The starting design is an 87-residue minibinder with two helices, modeled against a lipocalin-like protein from Acetobacteroides.

Target sequence: MRKLFFAIAVACIGVFATSCDKNEDGTPIIPTISATIDSQEWVGIAPKGILTGGVLTIASTSLDGKAVTITVNGDKEGTYELNPLLLKTQCGAVYKPSLLNSEEASLISSNGKVIITKFDTNKKRVSGTFEFNLTNSAAAIGQITKGTFSDVSYSTVQ

Starting binder: HSKEMKKMMKIYDTYQEHKANVAIGQVFIEVGKDIEEELKEIEDDDDSDVDEDTKKLMKISTILNYILGHLILAVAPYLFIRKLNNV

Folding the sequences together gives this model.
Amino acid sequence: MRKLFFAIAVACIGVFATSCDKNEDGTPIIPTISATIDSQEWVGIAPKGILTGGVLTIASTSLDGKAVTITVNGDKEGTYELNPLLLKTQCGAVYKPSLLNSEEASLISSNGKVIITKFDTNKKRVSGTFEFNLTNSAAAIGQITKGTFSDVSYSTVQ
Amino acid sequence: HSKEMKKMMKIYDTYQEHKANVAIGQVFIEVGKDIEEELKEIEDDDDSDVDEDTKKLMKISTILNYILGHLILAVAPYLFIRKLNNV
Repeated sequence: MRKLFFAIAVACIGVFATSCDKNEDGTPIIPTISATIDSQEWVGIAPKGILTGGVLTIASTSLDGKAVTITVNGDKEGTYELNPLLLKTQCGAVYKPSLLNSEEASLISSNGKVIITKFDTNKKRVSGTFEFNLTNSAAAIGQITKGTFSDVSYSTVQ
Repeated sequence: HSKEMKKMMKIYDTYQEHKANVAIGQVFIEVGKDIEEELKEIEDDDDSDVDEDTKKLMKISTILNYILGHLILAVAPYLFIRKLNNV
């Protein structure tokens, strides 16, 4: 078994450990993230956010090492456009088809959006949707659609 | 013209990839911290019924997440510089 799969299995255990928070009805708060990437279902395990300087980054990987990183320039509910030509924004996303195999090139978001539908500063949880086109430096070559994340825990980092 | 624009796009892509690698490494560290904190709460709670095998797995998971996270963060700047030199 590849070392990447072992590390991902360990991150699955981390998802169990971080679910000790409870909804008001006593059920566990389970963070999720998923999408369709080029007509294939992608499900991330152990999604986690990092908030620093008003910029939120959410990252997760699937069990087979497909990683998605989403960055938005904001810490509140709203729509964040992913457009590299809007030079003042820090909103973008990266898809890594293989987390540790550097021979598979990462794909970068072009046009798209992230919608944050819940930003809970008390429980430090964020939820929303995302969709965008994927490109390399030569051409648009894919897309992420039907992206959702729910109750993703974030840490504030100074 | 066009060759300079393609080079700038490759630099932009390489930088975005680097930021993603850093974020992934940081996520592993933060997951390790979350597991460690939950394990401490379990061990401090006399009413907890979590078995010893689960606690052992949580300890191993904490360590492996820290190791992987710090390894990724240590290697990320080297990969970034190497890819910039090949642009």

Helix 1 lies across the target's strands and neighboring loops. Along it, binder D13 and Q16 rest against target I108, A20 against T69 and V94, I24 against L99, and Q26 against I50. Binder E17 and N21 make polar contacts with target K96, while V27, E30 and D34 gather around target K48.

All structures and effects on binding described here are predictions from modeling, not measurements. Each round alters the template, the best design so far, and is compared with it. Substitutions always refer to the binder.

## Round 1: L64H

What happens when L64, in helix 2, becomes histidine?

Result: L64H ranks far worse. The leucine has no steady contact with the target, yet the variant cannot be placed reliably. A polar ring may disturb the binder's own hydrophobic packing, though the contacts cannot show this.

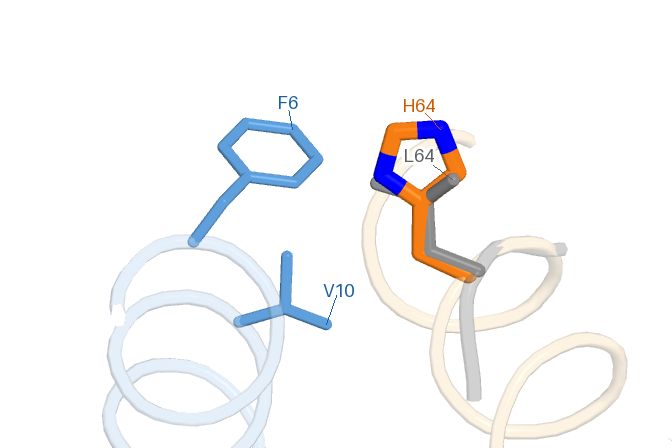
L64H is overlaid on the template's pose near target F6 and V10, with the old side chain gray, the new one orange and target residues blue. These views use one predicted model apiece and draw its polar contacts as dashes; some don't hold up in repeat predictions, and the text doesn't count them.

## Round 2: D34E

Does lengthening the acid at position 34 of helix 1 matter?

Result: D34E is computed to be unfavorable. Both aspartate and glutamate form a salt bridge with target K48, so the pairing does not explain the difference. The shorter side chain may simply fit better.

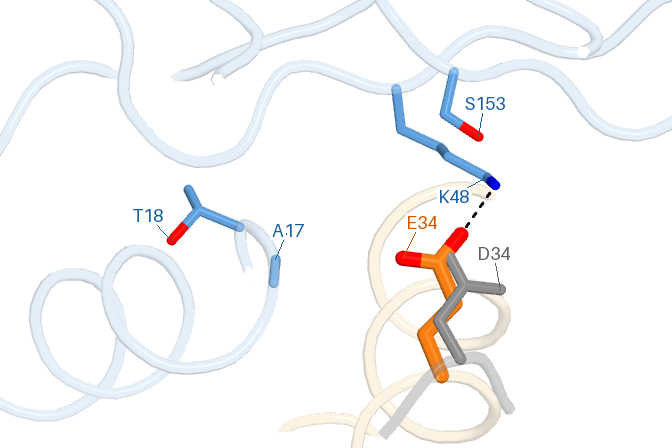
D34E is shown with target A17, T18, K48 and S153.

## Round 3: I24F

How does phenylalanine fare in place of I24 in helix 1?

Result: The calculation strongly disfavors I24F. Isoleucine makes a nonpolar contact with target L99, whereas the variant has no dependable binding geometry. Phenylalanine is also hydrophobic, so its larger, rigid ring is the likely problem.

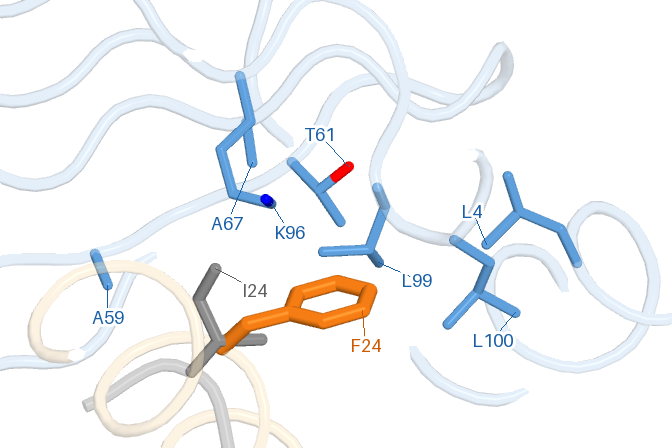
I24F is overlaid on the template's pose among target A59, T61, A67, K96, L99 and L100.

## Round 4: A20T

What does threonine do at position 20 of helix 1?

Result: A20T is predicted to impair binding greatly. Alanine's methyl group nestles against target T69 and V94, and with threonine the placement becomes uncertain. There is probably too little room for a branched side chain.

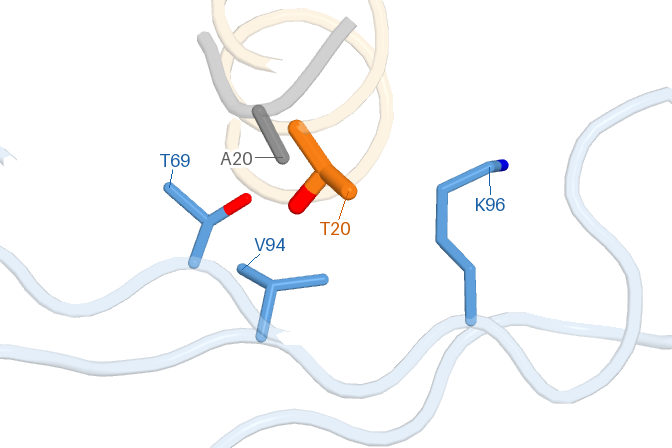
A20T is overlaid on the template's pose beside target T69, V94 and K96.

## Round 5: E43L

What follows from exchanging E43, in helix 1, for leucine?

Result: E43L ranks better and joins the template. Neither residue touches the target steadily, so the effect is presumably indirect. Elsewhere, binder E30 settles against target S155, and helix 2 reaches a target loop, with binder L79 meeting S102 and binder R82 forming a salt bridge with E103.

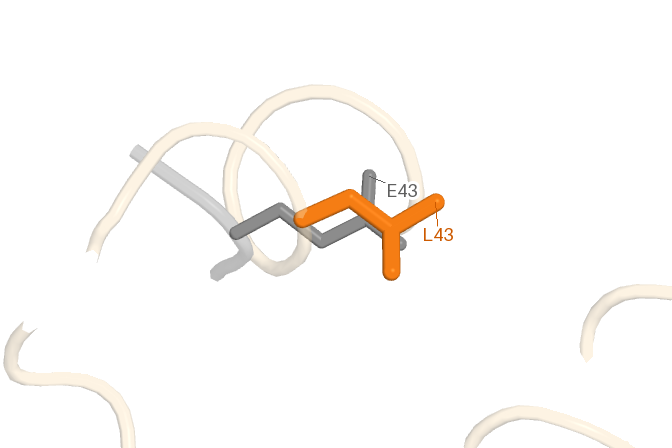
E43L is shown with no target residue close enough to draw.

## Round 6: D53E

Does glutamate differ from aspartate at position 53 of helix 2?

Result: D53E is favored by the calculation and is kept. Neither acid makes steady target contact, but glutamate generally suits helices better and may stabilize this one. Binder D13 gains another hydrogen bond to target S137 and binder S61 meets target A11, while the R82 salt bridge disappears.

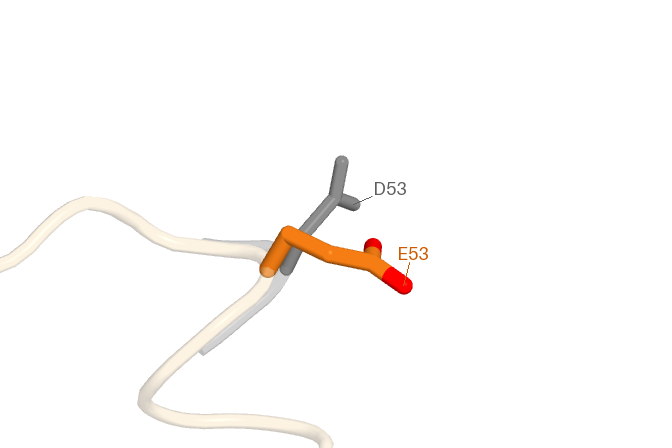
D53E is shown with no target residue within drawing range.

## Round 7: A20M

How does the flexible side chain of methionine fare at position 20?

Result: A20M is computed to be highly unfavorable. The alanine's fit against target T69 and V94 gives way to an unreliable model of the complex. Since polar threonine and nonpolar methionine both fare badly, size appears to be the constraint.

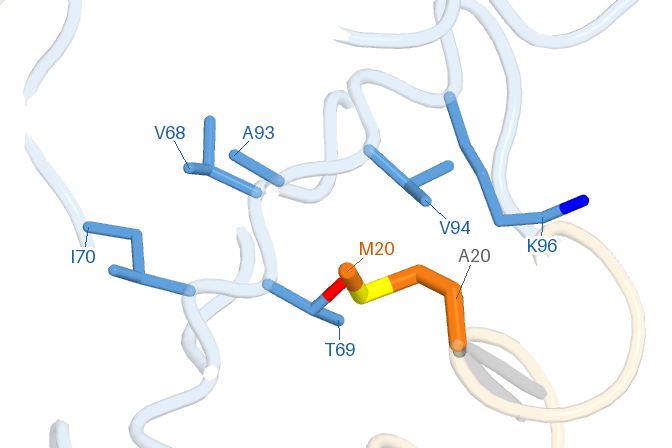
A20M is overlaid on the template's pose near target T69, I70, A93, V94 and K96.

## Round 8: A23Y

What if A23, one helical turn further on, becomes tyrosine?

Result: The variant ranks far worse. Alanine only grazes target I50 and T57, and tyrosine leaves the binding arrangement in doubt. Such light contact need not mean spare room, and the ring probably crowds the target's strands.

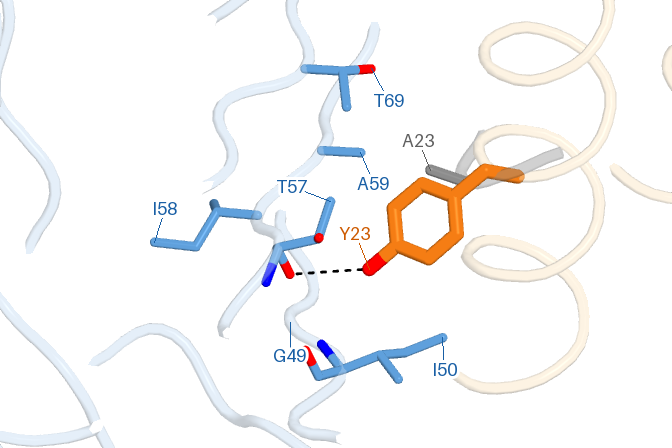
A23Y is shown with target G49, I50, T57, I58, A59 and T69.

## Round 9: D34W

What is the effect of tryptophan at position 34?

Result: A large impairment of binding is predicted for D34W. Tryptophan cannot replace aspartate's salt bridge with target K48, and no convincing complex emerges. Together with D34E, this suggests that a compact acid suits the site.

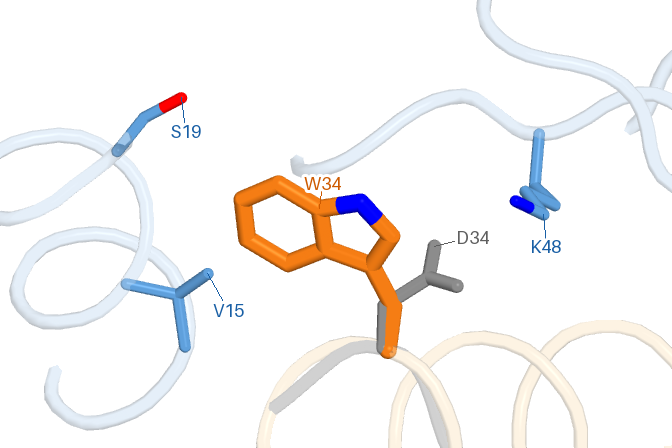
D34W is overlaid on the template's pose beside target V15, S19 and K48.

## Round 10: D13W/E30Q

How do tryptophan at 13 and glutamine at 30, both in helix 1, fare together?

Result: D13W/E30Q ranks about the same and is not kept. W13 gives up aspartate's hydrogen bonds to target S137 but spreads over I108, T135, N136 and S137. Q30 retains the contact with target K48 and the hydrogen bond to S155, and also reaches I50.

Elsewhere, binder R82 gains a hydrogen bond to target S102, while binder M9 and L68 lose touch with S137 and I8, respectively. The substitutions could each be neutral or could offset one another.

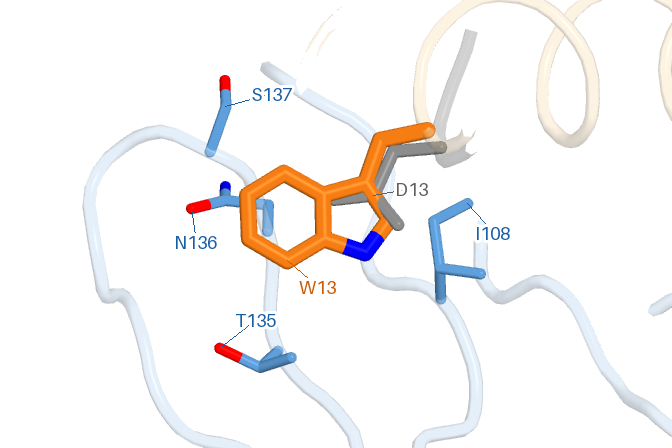
D13W is shown with target I108, T135, N136 and S137.

## Round 11: S61L

What happens when S61, in helix 2, becomes leucine?

Result: S61L is predicted to improve binding and enters the template. Like serine, leucine touches A11 in the target's N-terminal helix, and its nonpolar side chain plausibly suits that hydrophobic stretch better. The salt bridge between binder R82 and target E103 also returns.

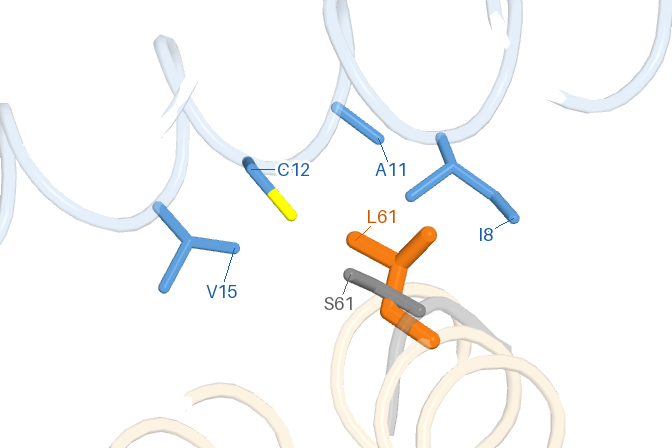
S61L is shown with target I8, A11, C12 and V15.

## Round 12: T14I/Y15I

What do isoleucines at positions 14 and 15 of helix 1 do?

Result: The pair is computed to be favorable, and both substitutions are carried forward. Neither position holds a steady target contact before or after. Binder I24 gains target A67, while binder E30 lies less closely against S155. The benefit seems indirect and cannot be assigned to either substitution alone.

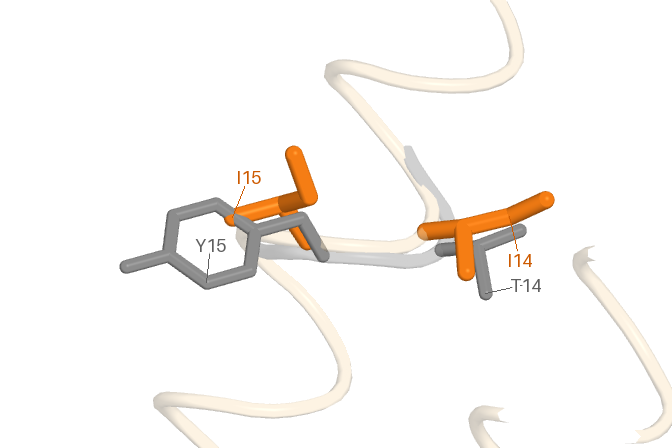
T14I/Y15I is shown with no target residue near enough to draw.

## Round 13: L61I

Does it matter where the side chain at position 61 branches?

Result: L61I ranks level with the template, which stays as it is. Leucine by now touches target I8 and A11, while isoleucine keeps only A11, and binder I24 loses A67. The exact shape here appears to matter little.

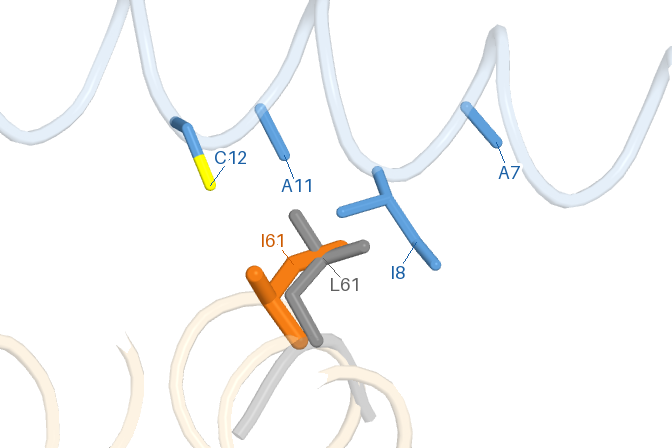
L61I is shown with target A7, I8, A11 and C12.

## Round 14: L61Y

How does tyrosine compare with leucine at the same position?

Result: L61Y is computed to be roughly neutral and is not adopted. Tyrosine holds no steady target contact, so leucine's contacts with I8 and A11 seem dispensable. The earlier gain over serine may instead reflect a general preference for a larger, less polar residue.

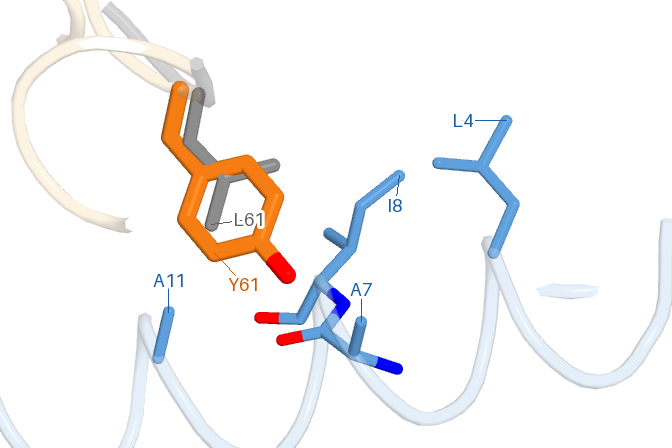
L61Y is shown with target L4, A7, I8 and A11.

## Round 15: Q26I/L61Y

What if that tyrosine is combined with isoleucine at position 26 of helix 1?

Result: Q26I/L61Y is strongly disfavored by the calculation. I26 touches target I50 as glutamine does, and Y61 meets V10 rather than I8 and A11. Binder I24, L57 and M58 lose their contacts with target A67, A11 and V15, respectively. Because L61Y alone is neutral, the decline points to Q26I, by itself or in combination with the tyrosine.

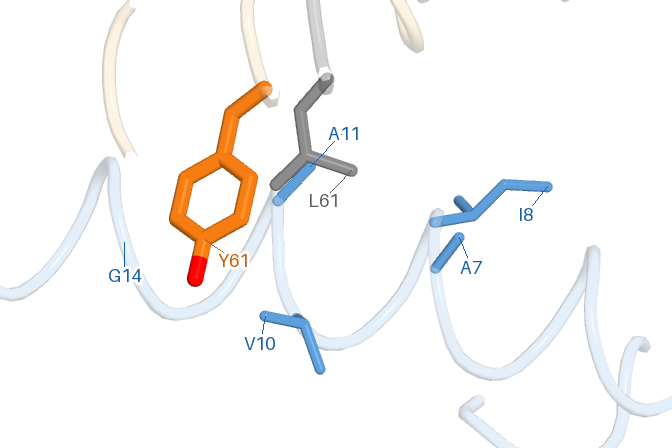
L61Y, from the Q26I/L61Y variant, is shown with target A7, I8, V10, A11 and G14.

## Round 16: E17S

What does serine do in place of E17 in helix 1?

Result: E17S ranks worse. Glutamate forms a salt bridge with target K96 and both rests against and hydrogen-bonds to S106. Serine hydrogen-bonds to both but is short and uncharged, which suggests that glutamate's charge and reach matter.

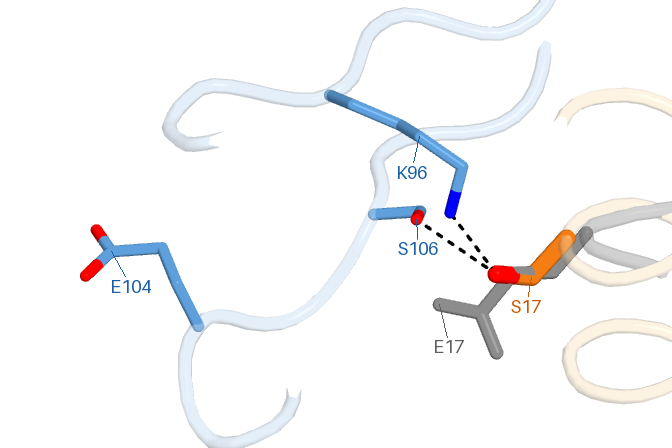
E17S is shown with target K96, E104 and S106.

## Round 17: V27K

How does lysine fare at position 27 of helix 1?

Result: The calculation finds V27K highly unfavorable. Valine sits against target K48, I50 and A59, whereas the variant has no trustworthy placement. Lysine would put a long, positive side chain into a largely nonpolar site beside another lysine, probably causing crowding and repulsion.

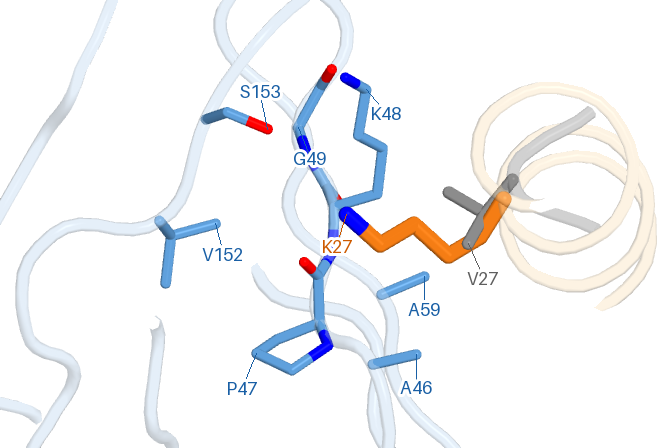
V27K is overlaid on the template's pose near target A46, P47, K48, G49 and A59.

## What the target wants

The best design comes from round 12 and carries T14I/Y15I/E43L/D53E/S61L. It ranks far better than the start, and its interface is predicted with confidence.

Final binder: HSKEMKKMMKIYDIIQEHKANVAIGQVFIEVGKDIEEELKEILDDDDSDVDEETKKLMKILTILNYILGHLILAVAPYLFIRKLNNV

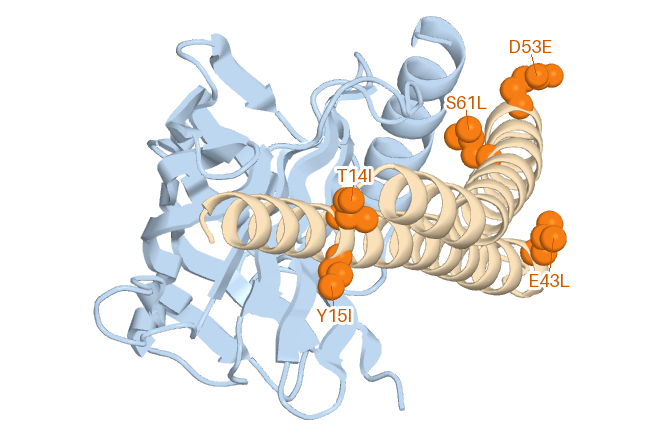
The final complex is shown with the target pale blue, the binder pale orange and side chains that differ from the start as orange spheres.

The predictions favor keeping the central face of helix 1 compact. That means alanine at binder positions 20 and 23, isoleucine at 24 against target A67, T69 and L99, and valine at 27 against K48, I50 and A59. On either side, they favor acids paired with target lysines: glutamate at 17 for K96 and aspartate at 34 for K48. Glutamine is the safer choice at 26, while 13 and 30 accept at least one joint change.

In helix 2, binder L57, M58 and L61 meet the target's hydrophobic N-terminal helix. Leucine is favored over serine at 61, where isoleucine and tyrosine do about as well as leucine. The other retained substitutions make no steady target contact, so the binder's own structure probably matters too.

The predictions argue against added bulk at 20, 23, 24 or 34, lysine at 27, histidine at 64, and trading away the acids that pair with the target's lysines.